# Fitting a helical minibinder to a plant dehydrogenase domain

The surface this binder covers is largely hydrophobic: a helix rich in methionine and isoleucine, the strands beside it, and a stretch of nonpolar residues near the end of the chain. It belongs to a 3-hydroxyacyl-CoA dehydrogenase NAD binding domain-containing protein from the Pentapetalae, a group of flowering plants. The sequence shown may be just one domain of that protein.

Target: MAEIKRIGVVGGGQMGSGIAQIAAVNGFEVWIHDSDSEALSRAKTSISSGIQNLVSKRKLTSGEGVEAVNSITYALSLEDFCSVDIVIEAIVESEDVKKKLFFQLDGIVKSSAILASNTSSISITRLASATKRPTQVNTIVLSSPLQVM

The binder has 93 residues and meets the target with two helices.

Starting design: DEEEKEELIIEYNMQIINLLRIIIELMQEYMRLAKELEEVEAEAAEAEDEEEKEELEEIADELDDDMYDILEEIMKNLKEIMAIVEKKEEVLQ

The predicted pose of the binder on its target:
């Protein structure tokens, strides 16, 4: 049975674009979302250029570059993350914005999905109530201080 | 038995948490280098001395390479997480 590995990235900035690029190069299916459509457009340009650079440096064949580019979906809605296996939050917004994002994602993603964030807003115990088997709780939220200033 | 399964699931979850912590540390380092790169590129753009400009551009190239290496390390840790998730799912079947 083929295992499909799907990564959701929130944030079209430099970090999110970098993560989306390397994941696509490594054979993952990638969804990247930003609420700012201009940021998402810039991410598309940046990722395409980065993959082309890897091809020109012969770190990828031309065919591998095309496959990587085609494995990325530039998602206009977080609803497109419904099937991802892990979400990586790469936004530079406030803790409050990150908490709202993860509340939305928790209502969208499948119960086995991992949400990777430096916010403390999502409780693992809530996810246990969503499964018929208590040992199937998979969502993990990490808290760490983020120094942006 | 059910108790052994629960212990194994707990251990797998702890391994995943440790890998996610490493990824977050790598993301923080990536952002630090990205800020340094931006500063070096701005300085190179304003440099009037051609030799100084070339040195700054070499530093920028090194920062780009280091940043890419961090992304590869992030991906290595993500692959490990996915392997552990697969093992977890086998236990839960």
């Amino acid at each position: 049975m083929a295992e499909i590995k799907r990564i959701g990235v929130v944030g079209g900035g430099q970090m999110g674009s970098g993560i989306a690029q390397i994941a696509a190069v490594n054979g993952f299916e990638v969804w990247i979302h930003d609420s700012d459509s201009e940021a998402l457009s810039r991410a598309k340009t940046s990722i395409s250029s980065g993959i082309q650079n890897l091809v020109s440096k012969r770190k990828l064949t031309s065919g591998e570059g095309v496959e990587a580019v085609n494995s990325i979906t530039y998602a206009l809605s977080l609803e497109d993350f419904c099937s991802v296996d892990i979400v990586i939050e790469a936004i530079v917004e406030s803790e409050d914005v990150k908490k709202k994002l993860f509340f939305q994602l928790d209502g969208i993603v499948k119960s086995s999905a991992i949400l990777a964030s430096n916010t403390s807003s999502i409780s693992i115990t809530r996810l246990a109530s969503a499964t018929k088997r208590p040992t199937q709780v998979n969502t993990i939220v990490l808290s760490s201080p983020l120094q942006v200033m | 038995d059910e108790e052994e399964k629960e212990e194994l699931i707990i251990e797998y979850n702890m391994q995943i948490i440790n890998l996610l912590r490493i990824i977050i540390e790598l993301m923080q380092e990536y952002m630090r280098l990205a800020k340094e790169l931006e500063e070096v590129e701005a300085e190179a753009a304003e440099a009037e001395d051609e030799e100084e400009k070339e040195e700054l551009e070499e530093i920028a190239d090194e920062l780009d390479d280091d940043m890419y290496d961090i992304l590869e390390e992030i991906m290595k840790n993500l692959k490990e997480i996915m392997a552990i998730v697969e093992k977890k799912e086998e236990v839960l079947q």

Every structure and binding effect here is computed, and none is measured in an experiment. Each candidate is made from the current lead, the best design so far, and compared with it.

## The edges of the interface

What does L37Q do, on the binder's helix 1?

Prediction: The candidate is expected to bind worse, so the starting design remains the lead. Both leucine and glutamine only graze target Q14, which leaves the loss unexplained by contacts. One possibility is that leucine helps the binder's own helices hold together.

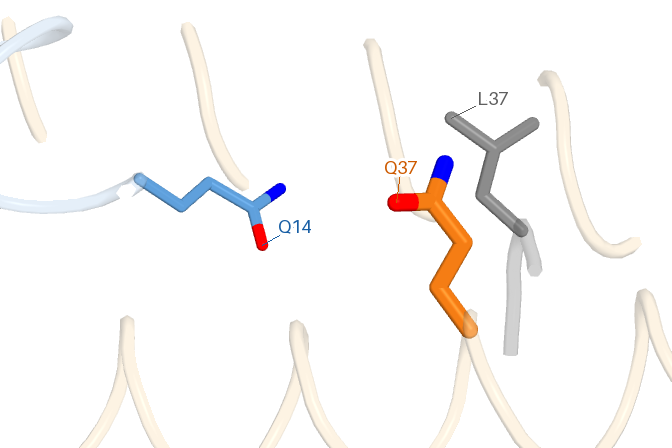
L37Q beside target Q14, with the old side chain in gray, the new one in orange and target residues in blue. In every panel, a dashed line is a polar contact in that particular model; some don't hold up in repeat predictions, and the text doesn't count them.

How does K79Y fare on helix 2?

Prediction: The modelled interaction gets weaker, and the lysine stays. Binder K79 hydrogen-bonds to target N26 and lies against both N26 and F28. Tyrosine keeps the F28 contact and bonds to the backbone of N26, but no longer packs against that residue. Binder M27 also loses target I88 and A90, suggesting that the stiff ring disturbs the fit beyond its own neighborhood.

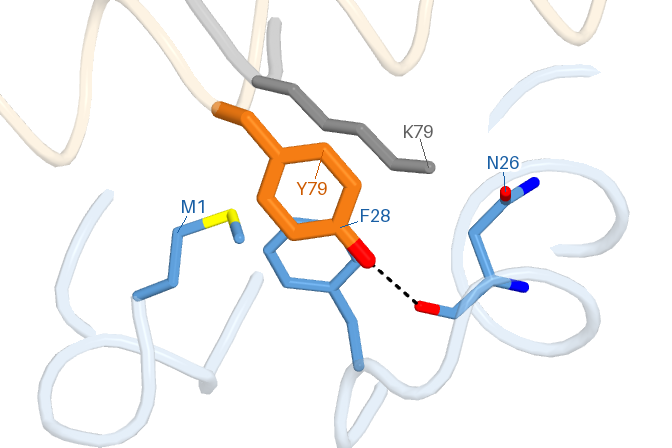
K79Y with target N26 and F28.

What about L92K, near the binder's C terminus?

Prediction: Computed binding is about the same, and the lead is unchanged. The leucine rests on target T135, while lysine makes no lasting contact with the target. That peripheral contact appears to contribute little.

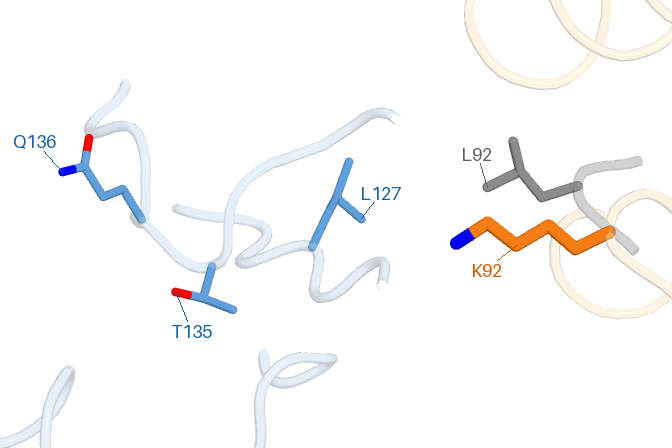
L92K with target L127, T135 and Q136.

## Along the binding face

What happens with M75Q+L78Y, both on helix 2?

Prediction: This pair is predicted to bind far worse and is dropped. In the lead, binder M75 nestles among target I22, A23, N26 and F28, and binder L78 meets target I88. The candidate cannot be placed reliably on the target. A polar amide in a greasy spot could be responsible, as could a bulky ring beside it, but their effects cannot be separated.

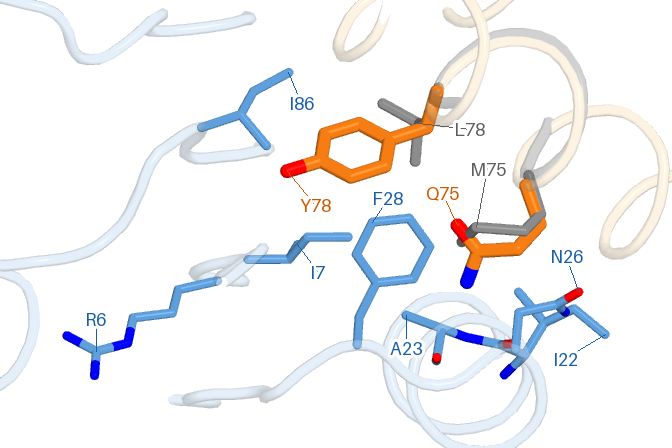
M75Q+L78Y laid onto the earlier design's pose, with target I7, I22, A23, N26 and F28.

How does helix 1 respond to A34L+L37V?

Prediction: Modelled binding weakens, and neither mutation is kept. Binder A34 and L37 only brush target Q14, yet changing them leaves the binding arrangement uncertain. Such faint contacts do not explain the result. This candidate shares the loss of L37 with L37Q, although the larger residue at position 34 may also matter.

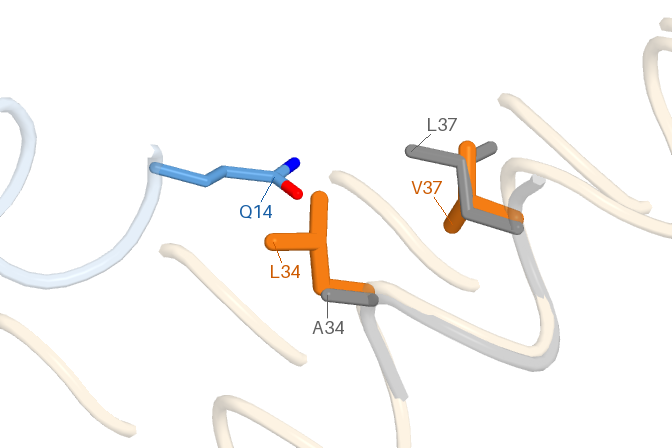
A34L+L37V laid onto the earlier design's pose, beside target Q14.

What comes of I17L, a swap between isomers on helix 1?

Prediction: The modelled interaction gets much weaker, so the lead stands. Binder I17 sits against target I140, and with leucine there is no dependable model of the complex. The two side chains differ only in where they branch. Shape may matter in this arrangement, but the contacts do not account for so large a loss.

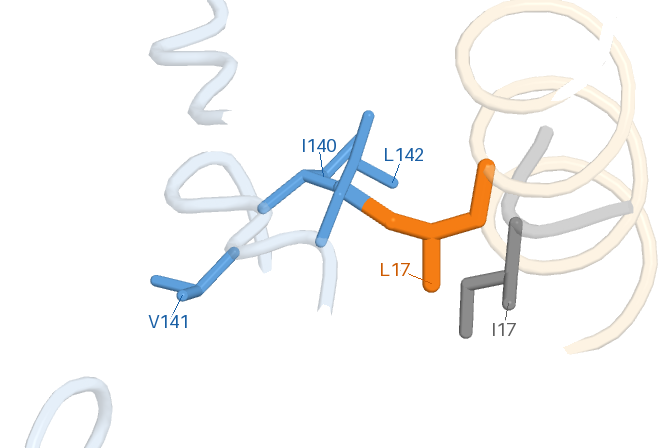
I17L with target I140, V141 and L142.

What is the effect of L71F on helix 2?

Prediction: Far worse binding is predicted, and the leucine is retained. Binder L71 fits against G18, I19 and I22 on the target helix, where glycine's lack of a side chain allows a close approach. The phenylalanine version has no clear placement. Its ring is plausibly too broad for that shallow hollow.

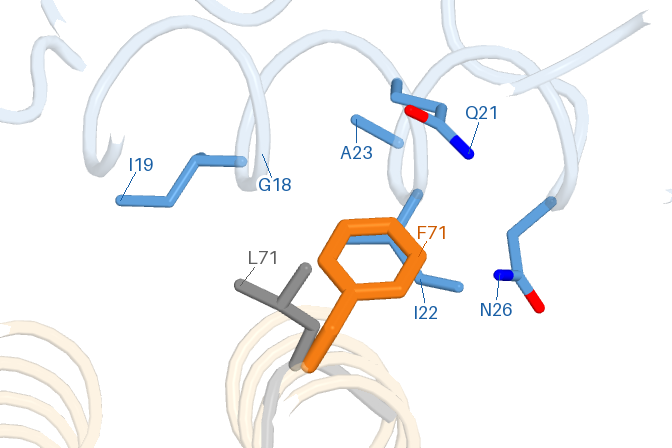
L71F laid onto the earlier design's pose, with target G18, I19 and I22.

How does I16F turn out on helix 1?

Prediction: The candidate is expected to bind much worse and is set aside. Like its neighbor I17, binder I16 leans on target I140. With phenylalanine, how the proteins meet becomes unclear. The position stays hydrophobic, so size or shape is the likelier problem.

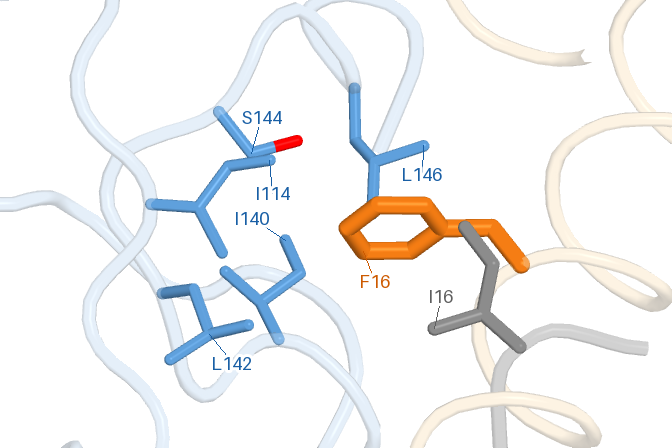
I16F with target I114, I140 and L142.

What does M27Y+L71K do, with one mutation on each helix?

Prediction: Computed binding falls sharply, and the starting design is still the lead. Binder M27 reaches target M15, I19, I88 and A90, while binder L71 covers target G18, I19 and I22. The candidate yields no trustworthy complex. Tyrosine lacks methionine's flexibility, and lysine brings a charge to a nonpolar patch. Either could be costly, and neither is tested alone.

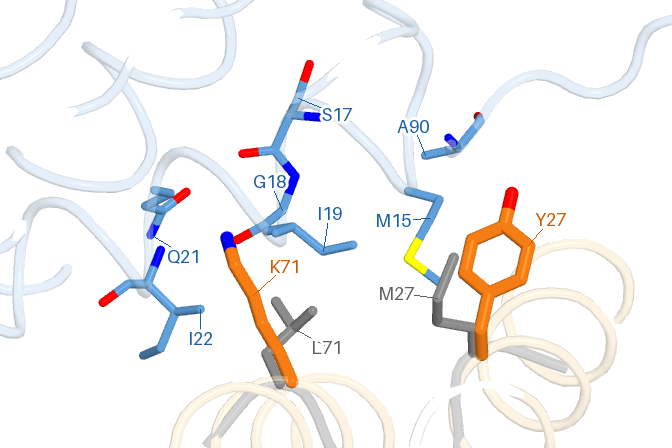
M27Y+L71K laid onto the earlier design's pose, with target M15, G18, I19, I22 and A90.

## The middle of helix 2

What changes with Y68L?

Prediction: The design is predicted to bind worse, so tyrosine stays. The ring of binder Y68 lies across target I22 and L54, whereas leucine only skims those residues and target K59. Binder M27 also loses target A90. This site seems to need the reach and flat surface of the larger side chain.

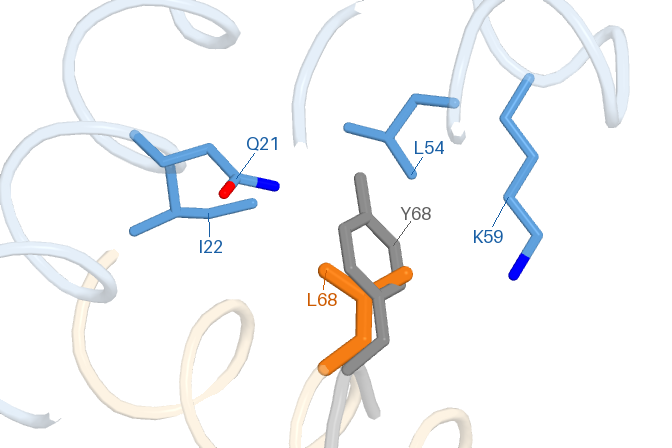
Y68L with target I22, L54 and K59.

What does L78V do?

Prediction: The modelled interaction gets stronger, and this candidate becomes the current lead. Binder L78 rests on target I88, but the shorter valine meets target F28 instead, and the binder shifts on the surface. Binder E86 gains a salt bridge to target K5, and binder Y68 picks up target K59, although binder M27 lets go of target A90. The smaller side chain may let the helix settle into a better register. That would fit the poor showing of the candidate carrying L78Y, though M75Q clouds the comparison.

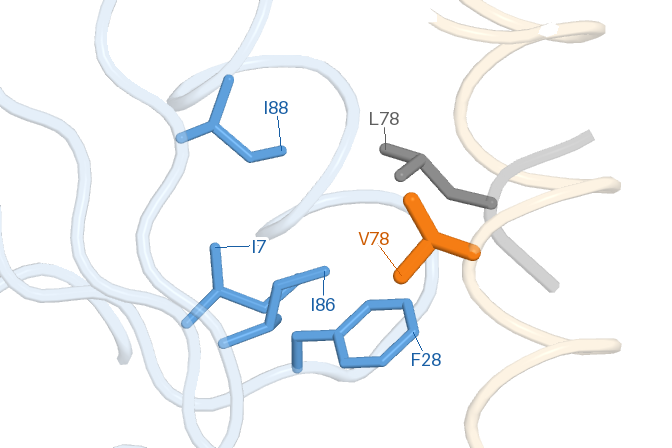
L78V with target I7, F28, I86 and I88.

With valine at position 78, how does E72D fare?

Prediction: Weaker binding is expected, and the L78V design remains the lead. Binder E72 lies against target I22, while aspartate makes only glancing contact with I22 and N26. The charge is the same, so the missing methylene group is the probable cause. Even a charged side chain can pack through its carbon stem.

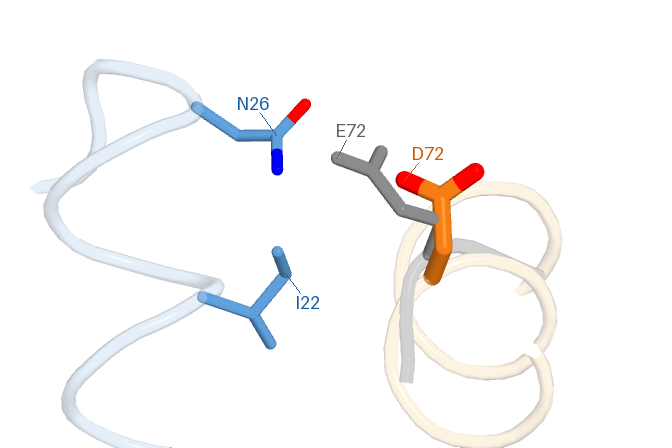
E72D with target I22 and N26.

## Helix 1 and the end of helix 2

What follows from E6R, near the binder's N terminus?

Prediction: This candidate is predicted to bind better, and E6R joins L78V in the lead. In the shifted arrangement, neither glutamate nor arginine holds a consistent contact with the target. Elsewhere, binder M27 regains target A90 and binder Y68 loses target K59. No direct contact explains the gain. Reversing a charge on this very acidic binder might act through longer-range electrostatics or through the helix itself.

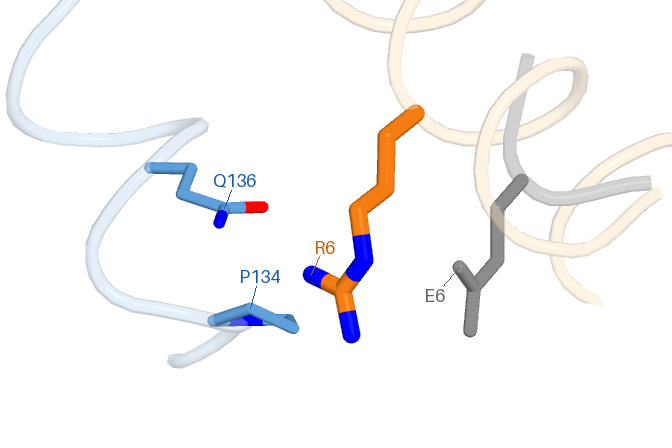
E6R with target P134 and Q136.

What about I17D+M31Q, both on helix 1?

Prediction: Modelled binding strengthens, and both mutations are carried forward. Binder I17, which by now rests on target V141, becomes an aspartate that only brushes target T139 and L142. Binder Q31 lies against target M15 just as methionine does, consistent with their similar length. These contacts do not explain the improvement, and neither mutation can take the credit alone. The contrast with I17L also calls for caution: that mutation is made before the binder shifts, so the two results give no simple rule for position 17.

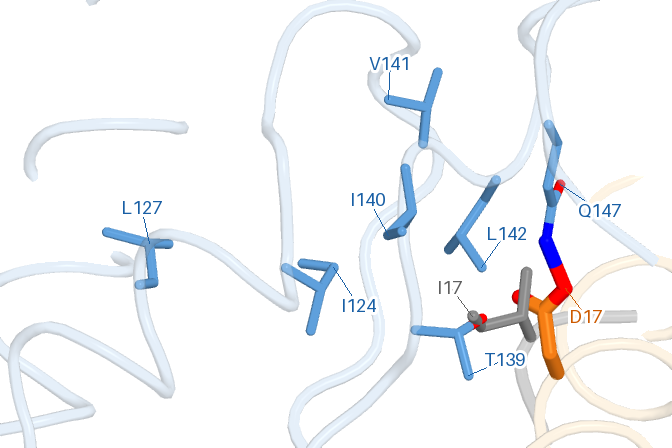
I17D with target T139, I140, V141 and L142.

What does V85N do on helix 2?

Prediction: The modelled interaction is essentially unchanged, so the lead keeps its valine. Asparagine preserves the contact with target I114 and adds a hydrogen bond to the backbone of target S112, which binder E89 now touches too. The new bond may only repay the cost of taking an amide away from water.

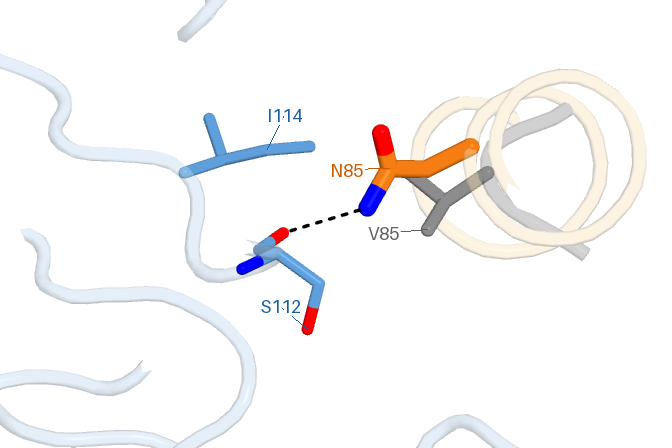
V85N with target S112 and I114.

## What the target asks of a binder

The best design overall carries E6R+I17D+M31Q+L78V. It is predicted to bind far better than the starting design, and its interface is modelled with confidence.

Final design: DEEEKRELIIEYNMQIDNLLRIIIELMQEYQRLAKELEEVEAEAAEAEDEEEKEELEEIADELDDDMYDILEEIMKNVKEIMAIVEKKEEVLQ

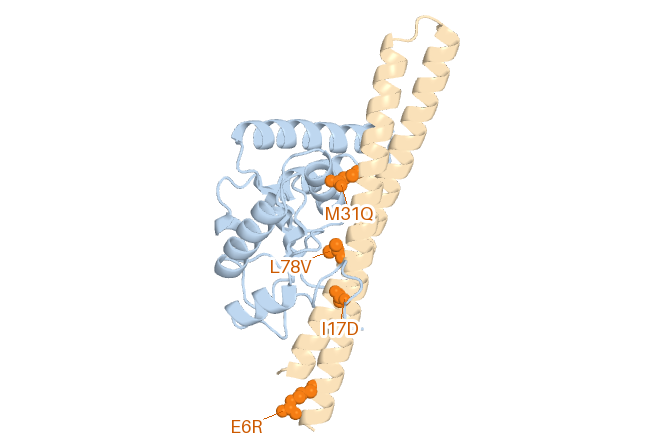
The final complex, with the target in pale blue, the binder in pale orange and side chains that differ from the start as orange spheres.

The predictions favor a closely fitted nonpolar core over the target's M15, G18, I19, I22 and F28. Binder M27, L71 and M75 supply it with flexible or medium-sized side chains, although only L71 is tested alone. Position 68 does better with tyrosine than leucine against target I22 and L54, while position 78 does better with a small valine beside target F28. Binder L20, I24 and Y30 extend the interface but are never varied.

Around that core, the predictions favor long polar side chains. Binder E72 and K79 both pack against the target and hydrogen-bond to its N26, and binder E86 pairs with target K5. Arginine is preferred to glutamate at binder position 6, D17 and Q31 are supported as a pair, and positions 85 and 92 tolerate the polar replacements tried.

The computed results argue against aromatic rings at binder positions 16, 71 and 79, shorter side chains at 68 and 72, and replacing L37. They also discourage combining added bulk with added polarity in the core.